Researcher: Which surface of the target, a MoaD/ThiS family protein from the TACK group, does the nanobody cover?

The target sequence is MVITVNVRFLGIFQRLSGKKFFPLELEDSATVRAVITKLTETFSNEFKEVLVDSQLDDPRPNALILVEGKEISALNGLETEVKESEEIVFVPMVHGG

The starting nanobody is EVQLVESGGGLVQPGGSLRLSCAASGFTSSGVVVIGWVRRAPGKGEELVAYIIVSIGVTDYADSVKGRFTISADISKNTAYLQMNSLRVEDTAVYYCAKDDPNSDDWLDHWGQGTLVTVSS

Modelled complex:
């Protein structure tokens, strides 16, 4: 069973992907982790390096991730399940340098 | 049409405080709304100082201001605020309120006119 979620990219993620909105197909019962994996397979290596911290293999140092308006730390983190037609928003973190 | 109006800038001594205000339409629109403050110092590029995700109150700050500046929003007044404490000379800049527009090609790309903050003894 395939579901489609609606990914929204802000800031550097929008610029590197060339998309503000991106429908993404996933397997049923997919998680935010599966979303991240699919996005890094879909877009450039530069996009992947900006989204995912290379040392930690984790997007959270670089991005706030919202599922239907709720930040994933208030849900199940990267294991948060995503559902058909849900909006997943990637907001770049502000860095000190 | 989105309009952003900044206010609250001025001259202040180091260690002082200022509160910037940004009146903006669209705080209550559906979806995720992000409001931020960007500053441009003389001879320097743009620095994103802080943003708030209005619907959930989540904030983030540049390391240079963390612990000194606080961003907040009052949805009922369609207004965002930047409380700036313990100001330093290096905080001198024109401060712009910025909003993410879901119909725009870029993030935080709709800016106001700016308000000048000068920190000087």

Modeller: The modelled site is a largely hydrophobic face of strands, with some charged residues, adjoining loops and a little helix. All structures here, and all calls on whether binding rises, falls or holds, are computed rather than measured. Numbering is sequential along each chain, with no antibody scheme. Each candidate is made from the incumbent, the best design so far, and compared with it.

Researcher: Does I53V, in the binder's CDR2, leave binding unchanged?

Modeller: No, predicted binding goes up, and this candidate becomes the incumbent. The starting nanobody cannot be placed reliably, whereas this one can, with V53 grazing target L64 and L66. The shorter side chain may let the loop settle against those leucines.

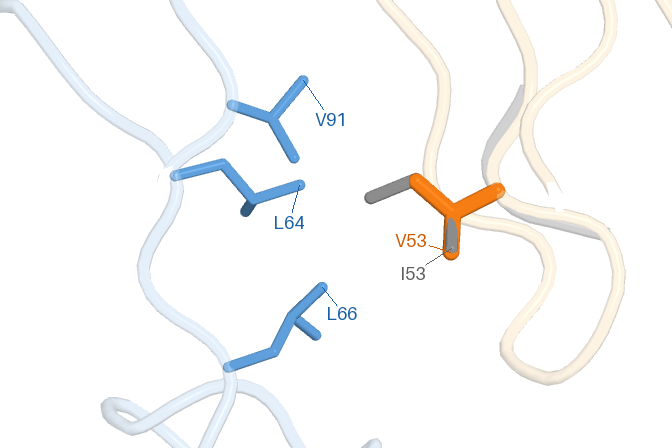
I53V beside target L64, L66 and V91, with the old side chain gray, the new one orange and target residues blue. Only one of the repeated predictions is pictured each time, with dashes for its possible hydrogen bonds; the text counts only contacts that most of the models share.

Researcher: Gain, loss or no change from S55K in CDR2 with D100S and P102S in CDR3?

Modeller: A large predicted loss, with no dependable pose. In the incumbent, D100 forms salt bridges with target R8 and K20 and rests against L10. Binder P102 leans on target R8, and binder S55 skims target G69. Losing the acid is a plausible cause, but the changes are not separated.

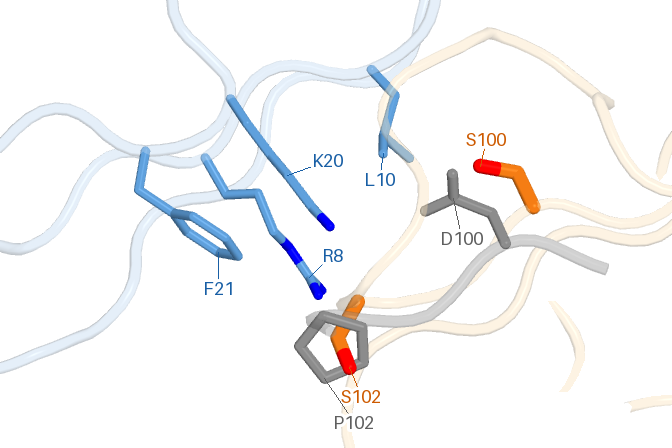
D100S and P102S with target R8, L10, K20 and F21.

Researcher: Would Y51E in CDR2 strengthen how the binder grips the target?

Modeller: No, it greatly weakens the modelled grip, and the placement becomes uncertain. Y51 lies against target V91 and V94 and hydrogen bonds to the backbone of P92. Glutamate removes the ring and brings a charge that probably suits this nonpolar patch poorly.

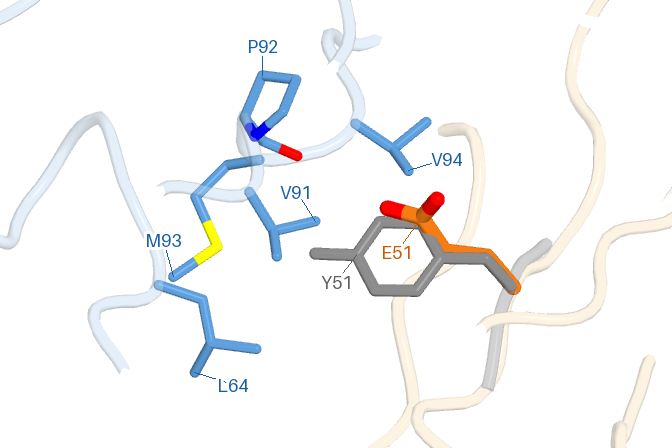
Y51E laid onto the incumbent's pose, near target V91, P92 and V94.

Researcher: Will V53L and V58E, both in CDR2, let the binder engage the target more strongly?

Modeller: No, less strongly in the prediction, and without a clear pose. Binder V53 lightly meets target L64 and L66, while binder V58 sits against that same L64. Leucine may crowd the spot, or glutamate may be costly to bury there.

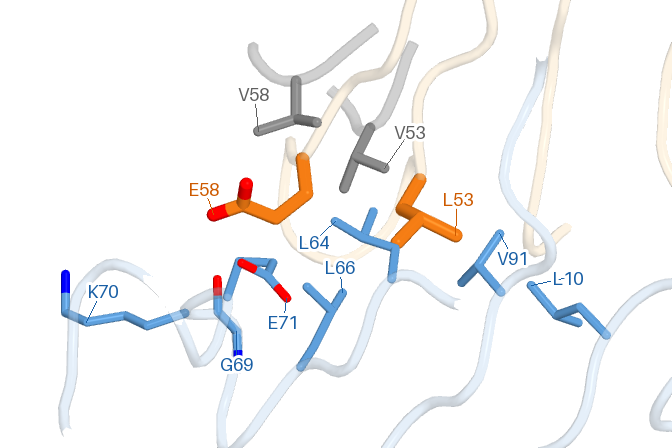
V53L and V58E with target L64, L66 and E71.

Researcher: What's the verdict on I56Y in CDR2 with P102W and D106Q in CDR3?

Modeller: Unfavourable, with much weaker predicted binding. Beforehand, binder I56 brushes target L66, G69 and E71, binder P102 rests on target R8, and binder D106 just reaches target Q14 and K20. The new aromatic rings may be hard to accommodate, but there is no trustworthy pose to show it.

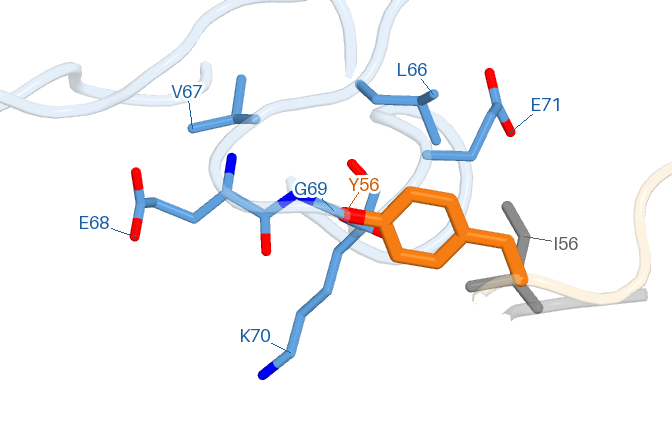
I56Y laid onto the incumbent's pose, near target L66, G69 and E71.

Researcher: Is binding diminished in the candidate with Y51G and S55N in CDR2?

Modeller: Yes, predicted binding is greatly diminished, and the binder finds no settled position. Glycine removes the ring covering target V91 and V94 and makes the backbone more flexible. That fits the Y51E result, although S55N, by target G69, may contribute.

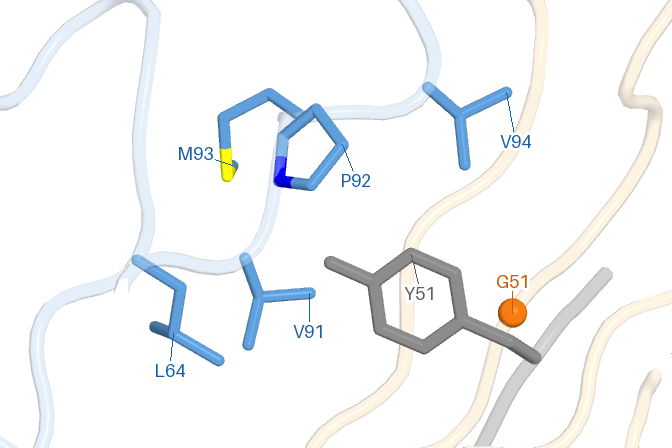
Y51G with target V91, P92 and V94.

Researcher: Do V53I and S55Y in CDR2, with W107Y in CDR3, leave binding unchanged?

Modeller: No, computed binding drops sharply, leaving the pose unresolved. W107 covers target L10, G11 and V91, which tyrosine's smaller ring may do less well. V53I also reverses the earlier gain, and S55Y adds bulk near target G69.

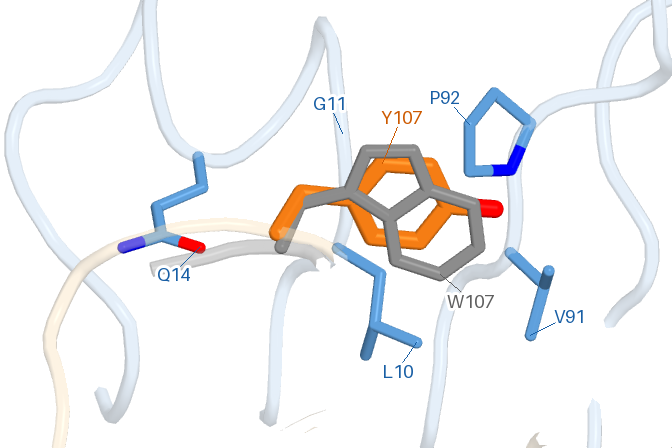
W107Y laid onto the incumbent's pose, near target L10, G11 and V91.

Researcher: Gain, loss or no change from V32S in CDR1, together with V53I and D100E?

Modeller: A large predicted loss, with no reliable placement. V32 nestles against target L66 and V89 and has a backbone hydrogen bond to R8. Serine offers less hydrophobic surface, glutamate's extra length may misalign the salt bridges of binder D100, and the less favoured I53 returns. Any could matter.

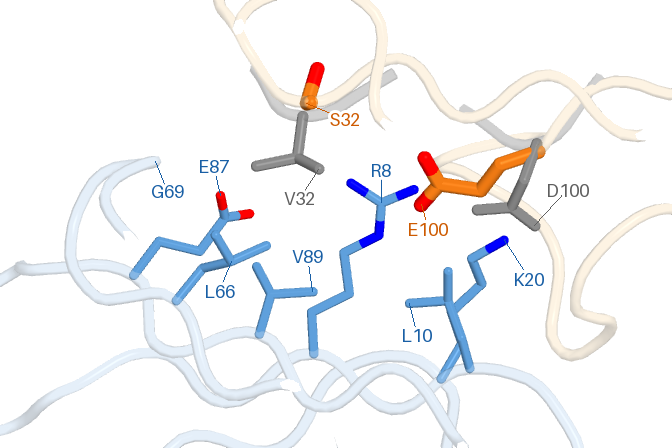
V32S and D100E laid onto the incumbent's pose, near target R8, K20, L66 and V89.

Researcher: Would D106E alone, in CDR3, strengthen the grip?

Modeller: No, it weakens the predicted grip. D106 grazes target Q14 and K20, while E106 keeps only the light touch on Q14. Binder V32 also loses its packing against target V89, so a longer side chain with the same charge may shift the wider interface.

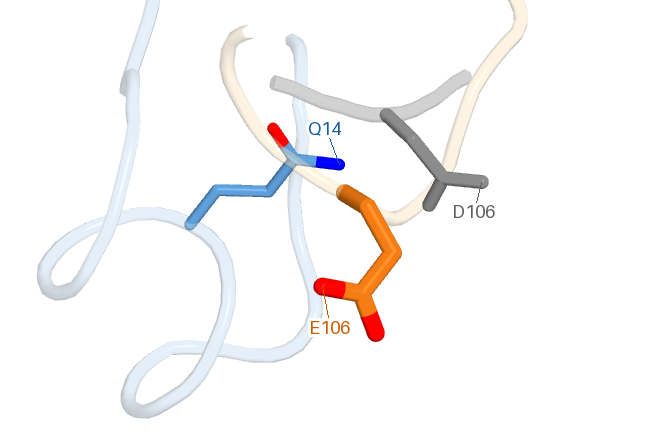
D106E with target Q14.

Researcher: Will V32W in CDR1 and D101E in CDR3 let the binder engage more strongly?

Modeller: No, far less strongly as modelled, with no convincing pose. Tryptophan may be too large for valine's place against target L66 and V89. The other change could disturb the backbone hydrogen bond between binder D101 and target K20.

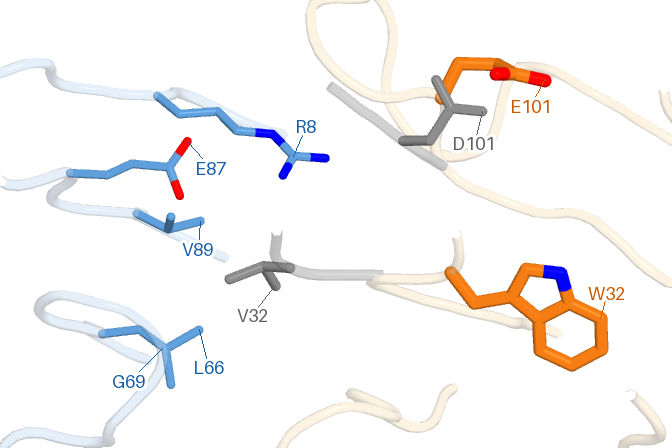
V32W and D101E laid onto the incumbent's pose, near target R8, L66 and V89.

Researcher: What's the verdict on I56L in CDR2 with D100Y and S104Y in CDR3?

Modeller: Unfavourable: expected binding is much weaker and the placement doubtful. Binder I56 and S104 make only glancing contacts, the latter with target K20. The likelier cost is replacing D100, since tyrosine cannot supply its salt bridges to target R8 and K20.

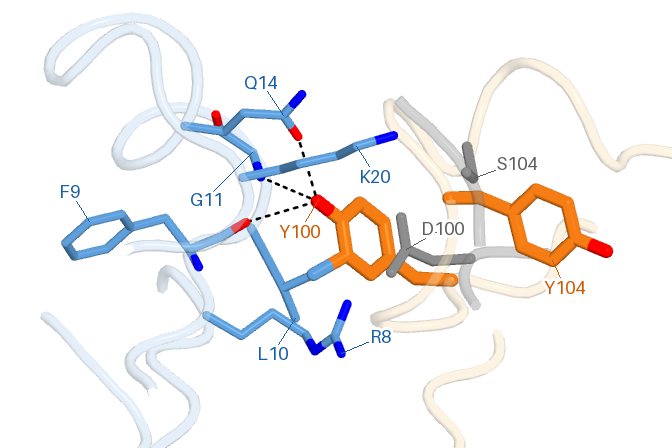
D100Y and S104Y with target R8, L10, Q14 and K20.

Researcher: Is binding diminished with I34 replacing valine, V34I in CDR1, alongside P102R in CDR3?

Modeller: No, predicted binding is greatly enhanced, and both changes join V53 in the incumbent. V34 only skims target L10, whereas the larger I34 packs against target V91. P102 rests on target R8, whereas R102 forms a salt bridge with target E87, lies against F21 and makes a backbone hydrogen bond to K20. Binder D101 also gains a backbone hydrogen bond to target R8. Both fuller packing and charge pairing may help.

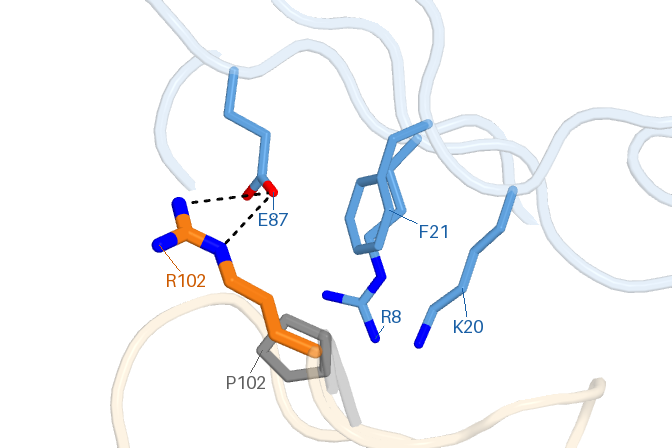
P102R with target R8, K20, F21 and E87.

Researcher: Does V32K in CDR1, with N103E and S104G in CDR3, leave binding unchanged?

Modeller: No, predicted binding falls steeply, and no firm pose emerges. Lysine would bring charge to where valine meets target L66 and V89. Binder N103 brushes target K20 and binder S104 has a backbone hydrogen bond to it, which a more flexible glycine loop might loosen.

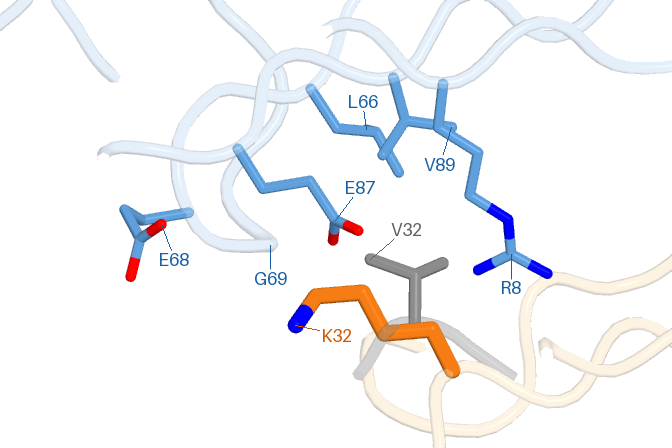
V32K with target R8, L66 and V89.

Researcher: Gain, loss or no change from I34L in CDR1 with D101A and N103S in CDR3?

Modeller: A large computed loss, with the binder's position unclear. Leucine branches differently and may fit target V91 less well, while alanine could alter the loop where D101 makes its backbone hydrogen bond to target R8. Binder N103 has only its faint contact with target K20 to lose.

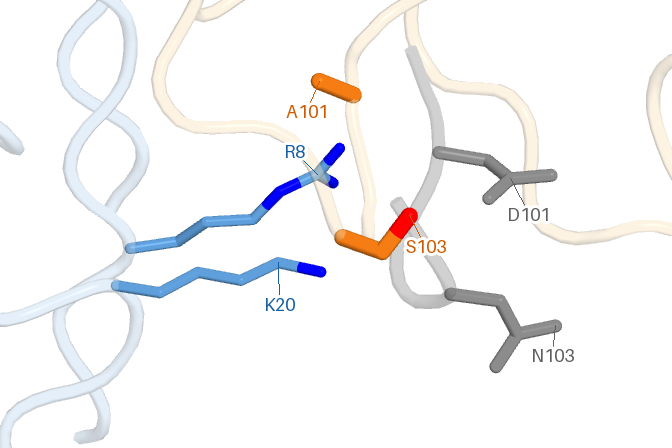
D101A and N103S laid onto the incumbent's pose, near target R8 and K20.

Researcher: Would G31N in CDR1 and V58I in CDR2 strengthen the grip?

Modeller: No, the modelled grip is far weaker. G31 has no consistent contact, while N31 grazes target E68 and G69. Binder I58 keeps valine's packing against target L64 and adds E71. Elsewhere, binder V32 loses target V89, binder D101 loses its bond to target R8, and binder R102 approaches that positively charged R8. These costs seem to outweigh a new backbone hydrogen bond between binder D106 and target K20.

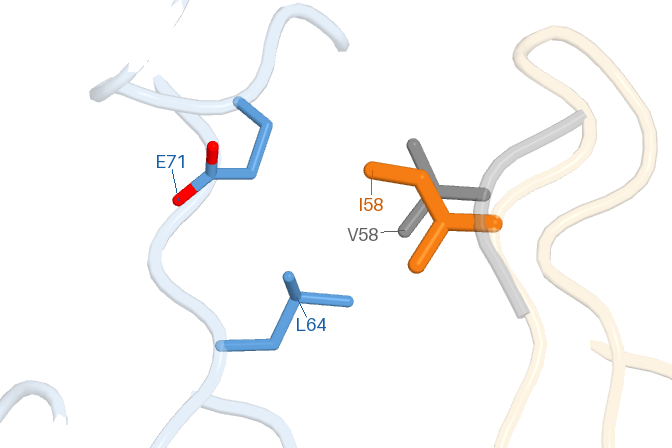
V58I with target L64 and E71.

Researcher: Will V32I, I56F and D105N, one in each CDR, let the binder engage more strongly?

Modeller: No, far less strongly by prediction, and the pose is uncertain. Larger side chains at binder positions 32 and 56 might crowd target L66, which both touch. D105N removes a charge from a residue with a backbone hydrogen bond to target Q14.

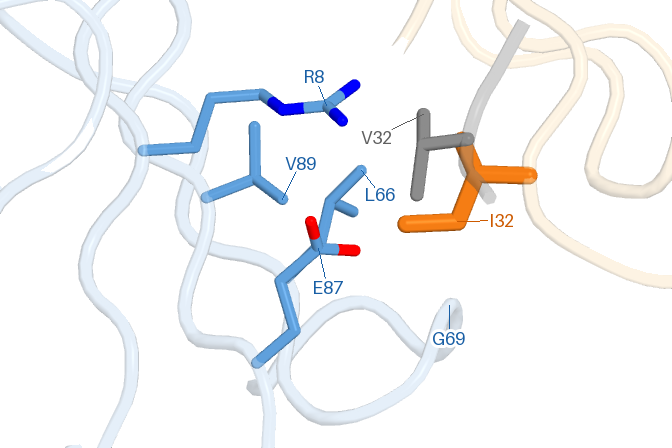
V32I with target R8, L66 and V89.

Researcher: What's the verdict on S104D, D106N and W107S, all in CDR3?

Modeller: Unfavourable, with much weaker computed binding and no secure placement. In the incumbent, S104 has a backbone hydrogen bond to target K20, D106 hydrogen bonds to target Q14, and W107 spans target L10, G11, V91 and P92. Losing that broad ring is a likely cost, though it is not isolated.

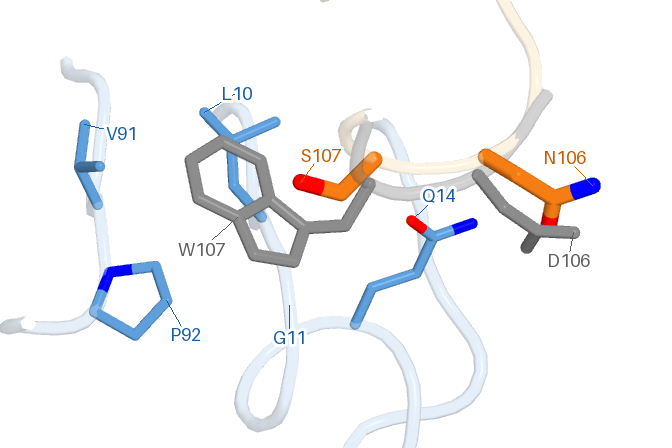
W107S and D106N laid onto the incumbent's pose, near target L10, Q14 and V91.

Researcher: Is binding diminished with S55H and V58I in CDR2 plus N103S in CDR3?

Modeller: No, predicted binding is enhanced, and this candidate becomes the incumbent. I58 again adds target E71 to its packing against L64. Binder H55 and S103 make no lasting contacts, giving up light touches on target G69 and K20, and binder R102 again nears target R8. The extra packing may help, but V58I and N103S each also appear in a much poorer candidate, so the contacts do not fully explain the gain.

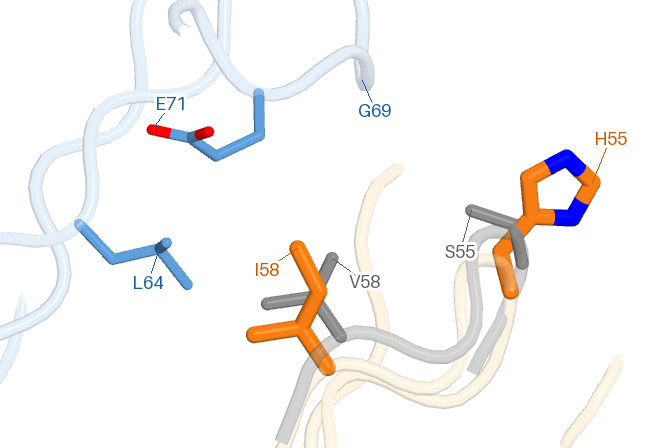
V58I and S55H with target L64, G69 and E71.

Researcher: Which design is best overall?

Modeller: This incumbent, carrying V34I, I53V, S55H, V58I, P102R and N103S. It is predicted to bind far better than the start, with moderate confidence in its interface.

Its sequence is EVQLVESGGGLVQPGGSLRLSCAASGFTSSGVVIIGWVRRAPGKGEELVAYIVVHIGITDYADSVKGRFTISADISKNTAYLQMNSLRVEDTAVYYCAKDDRSSDDWLDHWGQGTLVTVSS

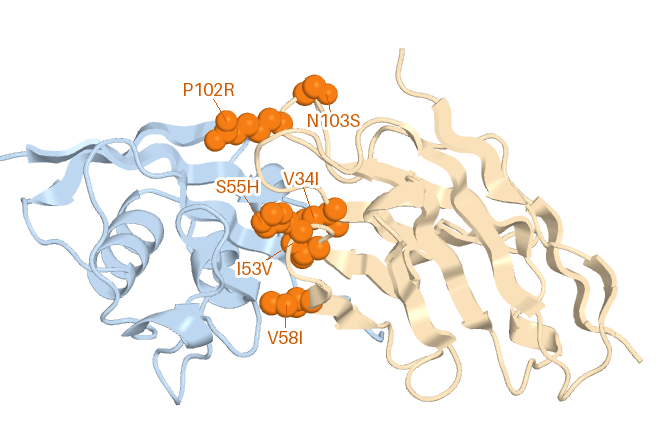
The whole final complex, with the target pale blue, the binder pale orange and side chains that differ from the start as orange spheres.

Researcher: What does this target want from a binder?

Modeller: The predictions favour closely sized aliphatic side chains over its strands: binder V32 on target L66 and V89, binder I34 on target V91, binder I58 on target L64 and E71, and valine rather than isoleucine at binder position 53. The binder's aromatics cover more of this face, Y51 on target V91 and V94, and W107 around target L10 and P92. Binder L48, D60 and D63, never varied, meet the target loop from M93 to G96.

In CDR3 they favour complementary charges, with D100 pairing with target R8 and K20, and R102 with target E87. Binder D101, S104, D105 and D106 add hydrogen bonds, mostly through backbone.

They argue against removing the binder's rings at 51 and 107, replacing D100, lengthening D106, or putting bulk or polarity at 32. Only I53V, Y51E and D106E appear as single changes, so the remaining advice is inferred from combinations.